Student: The target is a winged helix-turn-helix transcriptional regulator from Streptomyces.

Target sequence: MHVDGGLAVLRDHRVDVHEISELKRGVDGISQRMLTVTLRDLERDGILTRTVRSVMPAHVSYELTSMGRALRVATAPLLEWSIAHLSHIGAARAAYDARSAAPPV

Starting minibinder: SKEEIEEQIRKLRRYLKTLTREIDYLKREIAKVEEEGESEESEEKLEELRRKLDNAEVEYVIAVFMMFKLYIKLQQ

In silico complex, binder last:
């Protein structure tokens, strides 16, 4: 069993759309190329693993490594903070802009 | 174009908010099914819910990294 099968899938720049189609469908304008490059970088960095489930039809799945799960945990508080403070940040921006945009008397 | 990059970042942020809600929903559903006790039906439901949760967490990490790559492009 050779690594060539996995490498051939990577060189084809094809990702099993069934496992990742939610992301591409949910974010209009994300290119397939950007998705493919990002997946390759994450695999290369050990954040996720890629598994070929079948060859006909091609079926590939991605799973987080323990380091990838640690990354997910590490980024969750930052995103949660951002969501919780979006309205406050918006209000602060509006107040700042109103002070800066006051018309001359 | 920086304007296209900024638009893509905004779309990814919206998607990350949707993913966060879905992940929270899936965790609550898993907890509900676990409270119902063990049966063949509840084990099949748990397996599907956990698979969906795993997929959503993978997509979350991918989306965050795509957003990081776009922010780096803006600095150039």
């Amino acid at each position: 069993m050779h690594v060539d099968g996995g490498l051939a899938v990577l060189r084809d720049h094809r990702v099993d759309v069934h496992e990742i189609s939610e992301l591409k469908r949910g974010v209009d304008g994300i290119s397939q190329r950007m998705l493919t490059v990002t997946l390759r970088d994450l695999e290369r960095d050990g954040i996720l693993t890629r598994t070929v489930r079948s060859v006909m039809p091609a079926h590939v799945s991605y799973e987080l490594t323990s380091m990838g799960r640690a990354l997910r945990v590490a980024t969750a508080p930052l995103l949660e903070w951002s969501i919780a403070h979006l309205s406050h940040i918006g209000a602060a921006r509006a107040a700042y802009d109103a002070r800066s945009a006051a018309p001359p008397v | 174009s920086k304007e296209e990059i900024e638009e893509q970042i905004r779309k990814l942020r919206r998607y990350l908010k949707t993913l966060t809600r879905e992940i929270d929903y899936l965790k609550r559903e898993i907890a509900k099914v676990e409270e119902e006790g063990e049966s063949e039906e509840s084990e099949e439901k748990l397996e599907e819910l956990r698979r969906k949760l795993d997929n959503a967490e993978v997509e979350y990490v991918i989306a965050v990294f795509m957003m990081f790559k776009l922010y780096i492009k803006l600095q150039q």

All structures and outcomes here come from computer prediction, not from an assay.

The first mutant has Y60F and V61A, in the binder's second helix. Y60 rests against the target's R72 and L79, and V61 against L42, L64 and R72. What happens?

Tutor: Predicted binding is weaker, and the mutant cannot be placed reliably on the target. Losing the tyrosine hydroxyl or the valine's bulk could be responsible. The starting sequence remains the working design.

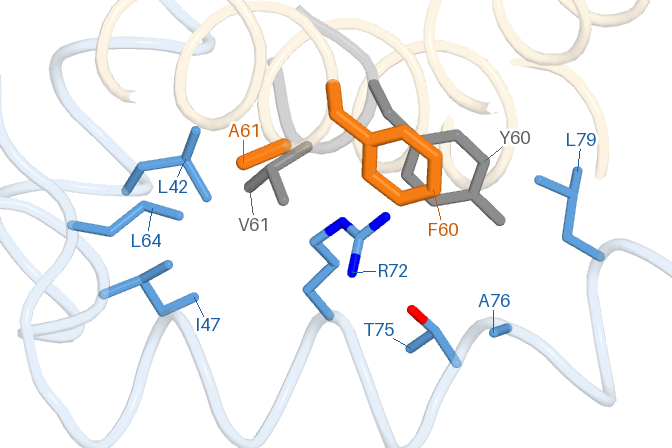
Binder swaps Y60F and V61A near target L42, L64, R72 and L79, with old side chains gray, new ones orange and target residues blue. Here and below, any dashes link polar atoms that lie close in one sampled model; only those that persist from model to model count as bonds in the text.

Student: What about Y60L, F65W, M66V and L70I in that helix? On the target, Y60 touches R72 and L79; F65 meets T38 and L42; M66 meets I30, M34, L35 and T38; and L70 touches M34.

Tutor: Together they weaken predicted binding, leaving no trustworthy arrangement to inspect. Reshaping so many nonpolar side chains may spoil the fit, but no single swap can be blamed.

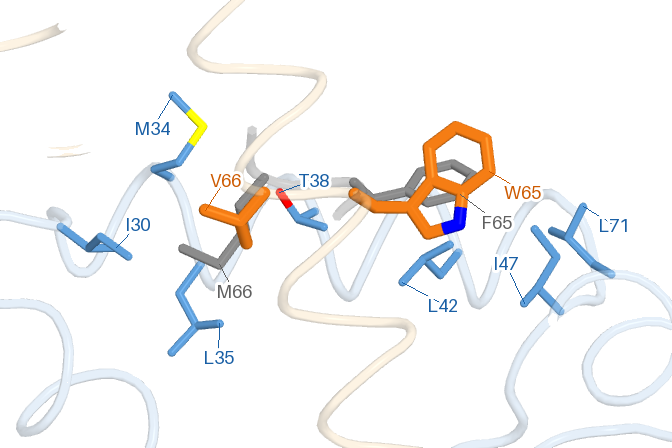
M66V and F65W beside target I30, M34, L35, T38 and L42.

Student: In the binder's first helix, K17 lies against target I83. What does K17V do?

Tutor: Predicted binding is about the same, so the swap is not kept. Valine also touches I83, which suggests that this contact needs only a hydrocarbon surface.

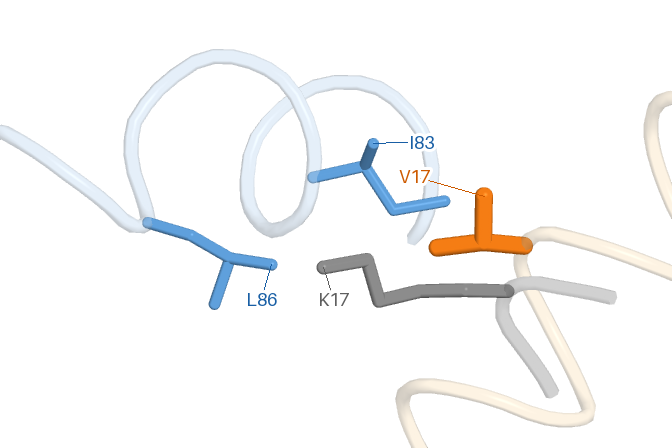
K17V with target I83 and L86.

Student: And K11R with V61L? K11, in the first helix, hydrogen-bonds to the backbone of target D28, while V61 sits against target L42, L64 and R72.

Tutor: This mutant has weaker predicted binding and no dependable placement. Leucine may fit poorly where valine sits, though the arginine could also be the cause.

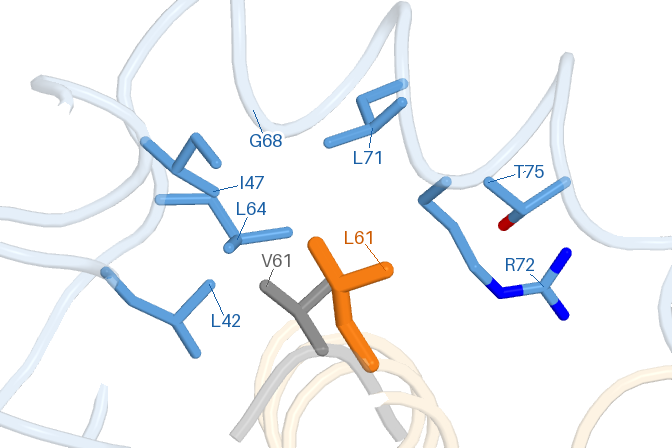
V61L among target L42, L64, L71 and R72.

Student: N55, in the second helix, only grazes target E19. How does N55K fare?

Tutor: Predicted binding is much stronger, and this becomes the working design. K55 lies along target V15 and E19 and forms a salt bridge with E22. Lysine probably suits this acidic patch by offering both a long hydrocarbon stem and a positive tip. Elsewhere, binder K11 settles against target D28, and binder R50 engages target R11.

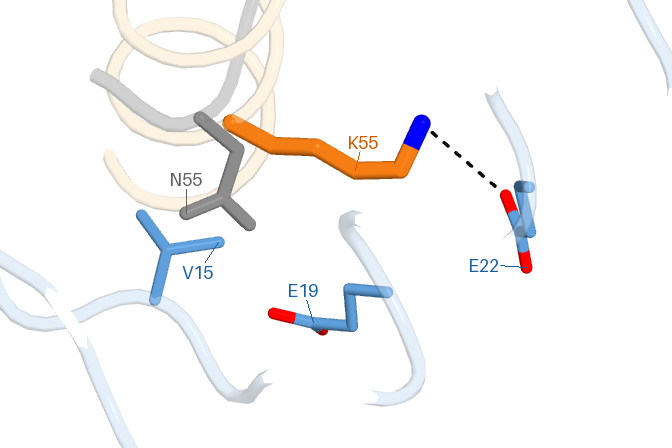
N55K with target V15, E19 and E22.

Student: Next come Y60T and K69Q. Y60 now hydrogen-bonds to target T75 besides touching R72 and L79, and K69, in the second helix, forms a salt bridge with target D41.

Tutor: The pair makes predicted binding weaker and is dropped. T60 reaches only R72, Q69 has no lasting partner, and binder V64 loses target T75. Threonine is probably too short to cover the ring's surface, although the lost salt bridge may contribute.

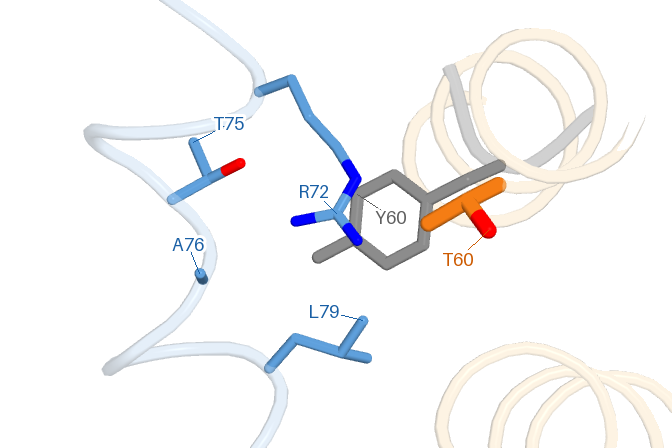
Y60T near target R72, T75 and L79.

Student: What about R51Q with V61W? R51, also in the second helix, makes a salt bridge with target E19, and V61 touches target L64 and R72.

Tutor: Predicted binding is much weaker, with no reliable structure for the complex. Tryptophan may be too bulky here. Every mutant that changes V61 has lost ground, but each carries another swap too.

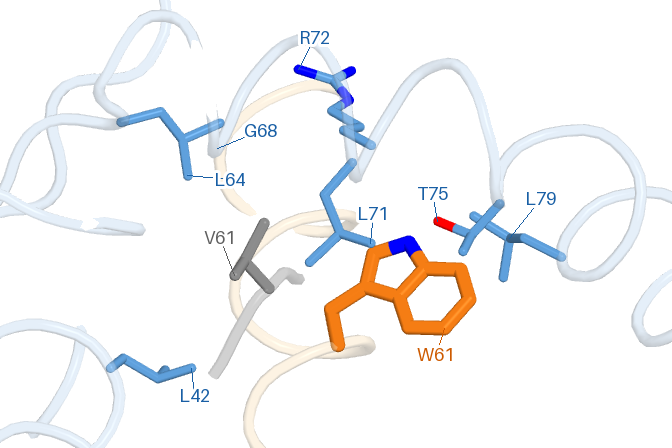
V61W among target L42, L64, R72 and T75.

Student: Y15, in the first helix, lies across target L23, G26 and V27. What does Y15V do?

Tutor: It leaves predicted binding much weaker. Valine gives up those contacts and merely brushes target E22, while the binder shifts and loses contacts with target D28, I83 and R11. The broad ring probably anchors the helix over the surface that glycine leaves open, which a short, branched side chain cannot cover.

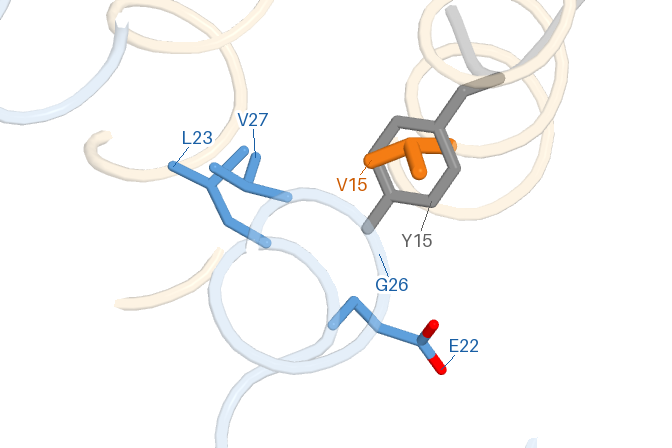
Y15V with target E22, L23, G26 and V27.

Student: Suppose that tyrosine takes the swap Y15M, along with K27Q. K27, in the same helix, sits near the similarly charged target R72.

Tutor: Weaker binding is predicted, so the working design still carries only N55K. M15 keeps contact with target L23, G26 and V27, and Q27 hardly reaches R72, but binder R50 and D54 lose polar interactions with target R11. The local contacts do not explain the result. A flexible chain may be a poor substitute for a ring, though K27Q could also matter.

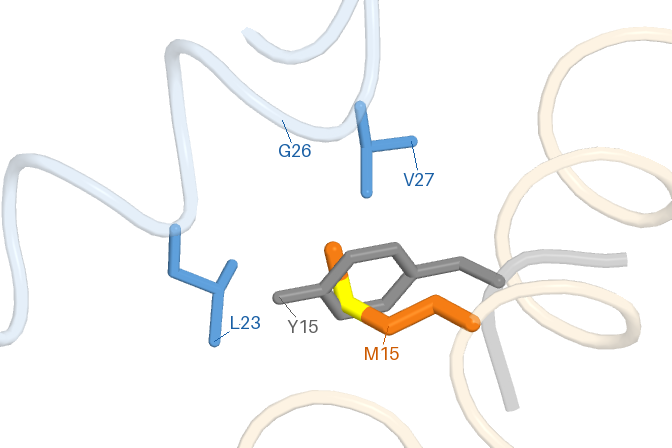
Y15M against target L23, G26 and V27.

Student: How about R51H, replacing the arginine that pairs with target E19?

Tutor: Predicted binding is stronger, and R51H joins the working design. Histidine both hydrogen-bonds to E19 and rests against it, while binder Q8 gains a hydrogen bond to the backbone of target D28. A compact polar ring may fit better than a long cation so near the target's own arginines.

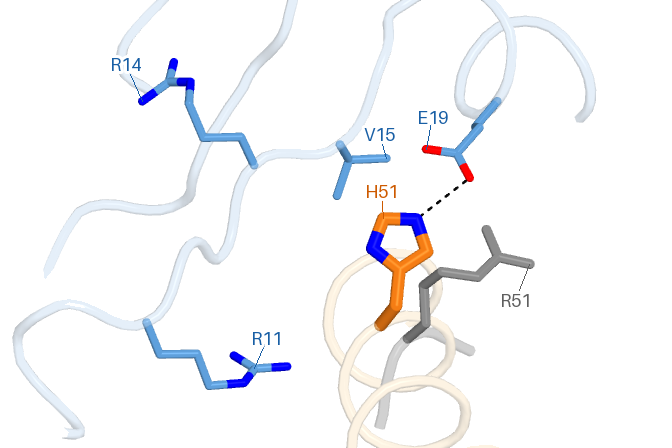
R51H near target R11, R14, V15 and E19.

Student: What of D54Q with K69H? In the second helix, D54 forms a salt bridge with target R11 and touches and hydrogen-bonds to H13. K69 pairs with target D41.

Tutor: Here predicted binding is much weaker. Q54 touches target H13 and V15 without the salt bridge or hydrogen bond, and H69 scarcely reaches D41. Losing those polar interactions is the likely cost, and neither swap is kept.

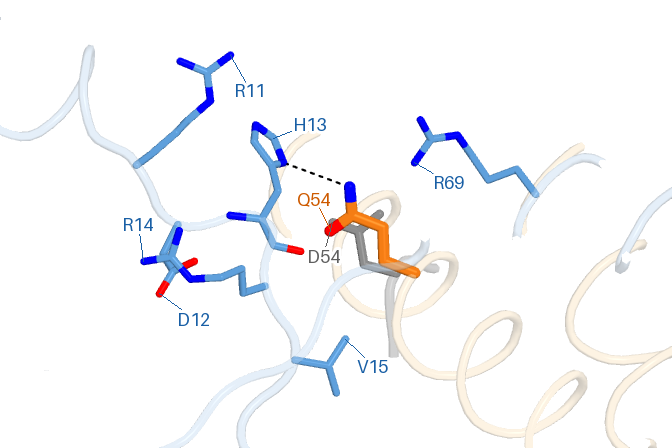
D54Q beside target R11, H13 and V15.

Student: And K55V with K69T? K55 touches target V15 and E19 and pairs with E22, while K69 has its bridge to target D41.

Tutor: Predicted binding hardly changes, and the working design stays put. V55 still touches V15 and E19, T69 has no stable partner, and both salt bridges disappear. A new bridge from binder E6 to target R93 may compensate. Still, this hints that packing matters at position 55, and that D54Q was the costlier swap in the previous mutant.

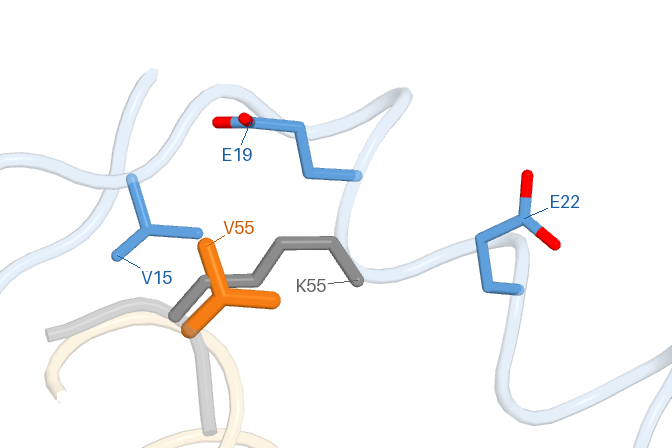
K55V with target V15, E19 and E22.

Student: Next are R50F and F65Y, in the second helix. R50 lies against target R11, positive beside positive, and F65 touches target T38, D41 and L42.

Tutor: Stronger predicted binding brings both into the working design. F50 keeps the R11 contact without the like charge, and Y65 retains its neighbors while adding a hydrogen bond to target D45. Binder L70 loses target M34. Either reduced repulsion or the new hydroxyl could explain the gain.

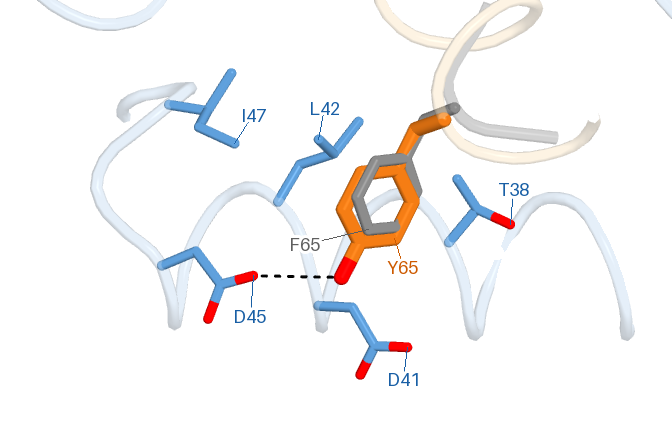
F65Y near target T38, D41, L42 and D45.

Student: T20, in the first helix, makes only glancing contact with target L79. What does T20H do?

Tutor: Predicted binding stays about level, so it is set aside. H20 touches target L79 and E80 and hydrogen-bonds to E80, but binder V61 loses target R72. The changes may offset each other.

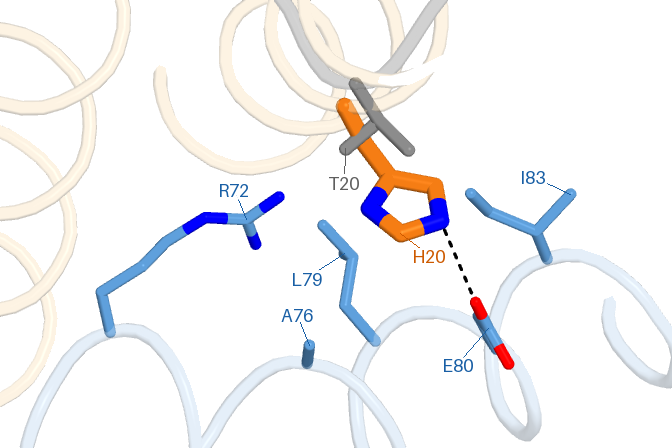
T20H among target R72, A76, L79 and E80.

Student: What about F50E with E57D? F50 rests on target R11, and E57, farther along the helix, just skims target L64 and R72.

Tutor: There is no appreciable change in predicted binding, and neither is adopted. E50 forms a salt bridge and a backbone hydrogen bond with R11, and D57 pairs with R72. However, binder I23 loses R72 and binder Y60 loses its hydrogen bond to target T75, perhaps canceling the benefit.

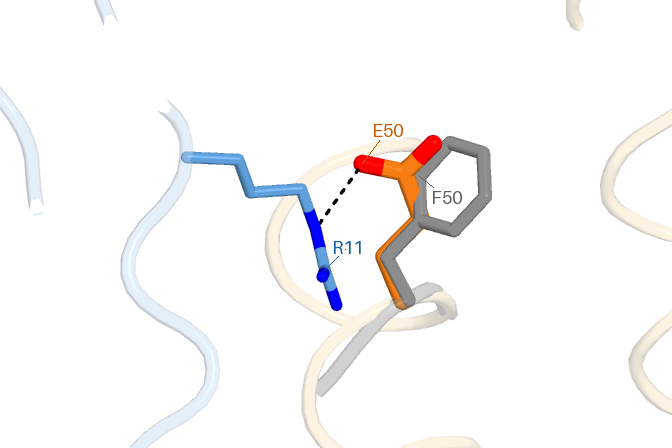
F50E beside target R11.

Student: And F50Y alone, changing the ring that lies on target R11?

Tutor: Predicted binding is essentially unchanged, so F50 stays. Tyrosine rests on R11 too, and its hydroxyl apparently adds little.

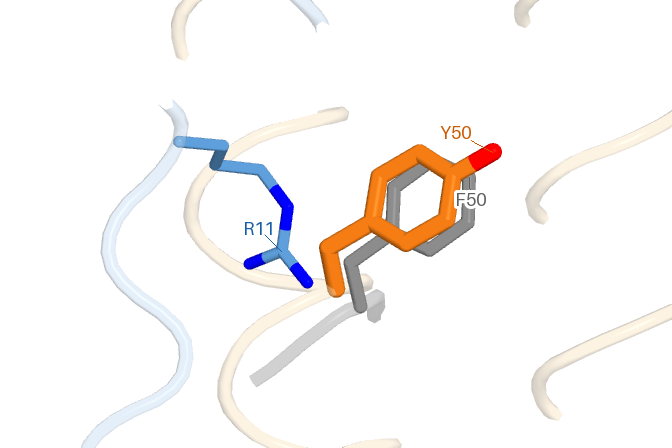
F50Y beside target R11.

Student: What happens with K17V, T20H, E59K and V64F together? In the first helix, K17 touches target I83 and T20 grazes L79. In the second, E59 touches target L23 and V64 touches T75.

Tutor: Predicted binding is stronger, and all four enter the working design. V17 keeps I83, while H20 hydrogen-bonds to target R72 and E80 and lies against A76, L79 and E80. K59 keeps L23 and adds a salt bridge to target E22, and F64 spans target T75 and L78. K17V and T20H each made little difference alone, so the charge reversal or larger ring may be responsible, but the swaps could also cooperate.

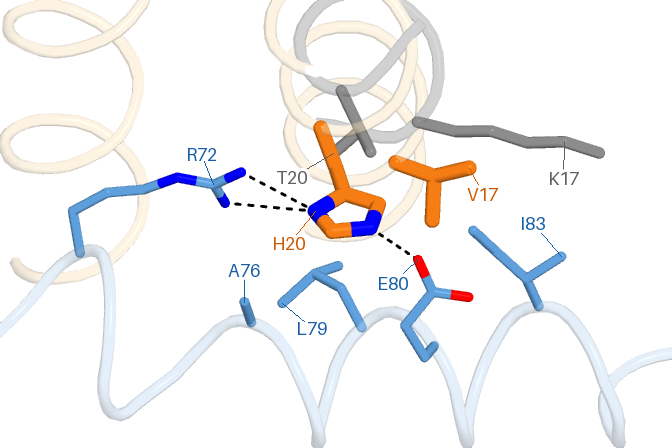
T20H and K17V near target R72, A76, L79, E80 and I83.

Student: Which design is best overall?

Tutor: That one, carrying K17V, T20H, R50F, R51H, N55K, E59K, V64F and F65Y. Its predicted binding is much stronger than the starting design's, and its interface is modelled with confidence.

Final sequence: SKEEIEEQIRKLRRYLVTLHREIDYLKREIAKVEEEGESEESEEKLEELFHKLDKAEVKYVIAFYMMFKLYIKLQQ

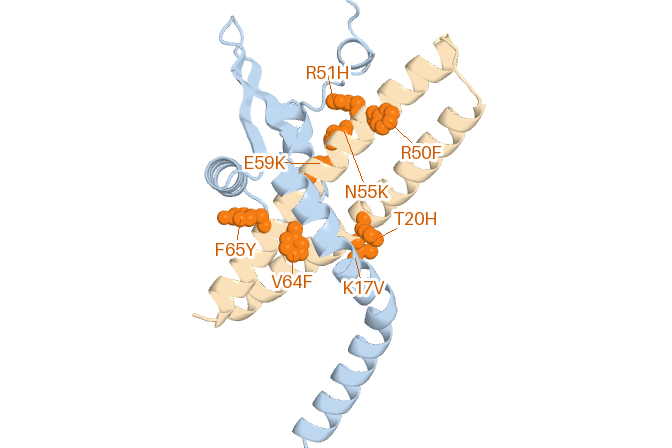
The whole final complex, with the target pale blue, the binder pale orange and side chains that differ from the start as orange spheres.

Student: So what does this target want from a binder?

Tutor: The clearest evidence comes from single swaps. The predictions favor tyrosine at binder position 15, over target L23, G26 and V27; histidine at 51, against target E19; and a side chain at 55 that packs against target V15 and E19, with lysine also reaching E22.

With less certainty, combined swaps favor keeping binder D54 by target H13, Y60 by T75 and L79, V61 by L64, and M66 in the nonpolar patch around M34 and L35. They also support tyrosine at 65 facing target D45, lysine at 59 facing E22, phenylalanine at 64 against L78, and histidine at 20 near E80. Binder position 17 accepts lysine or valine, and 50 appears to accept an aromatic ring or glutamate.

The predictions argue against shrinking binder Y15 and, more tentatively, against resizing V61, replacing Y60 or neutralizing D54. Extra hydrogen bonds and salt bridges do not always strengthen predicted binding, so each has to be weighed against contacts lost elsewhere.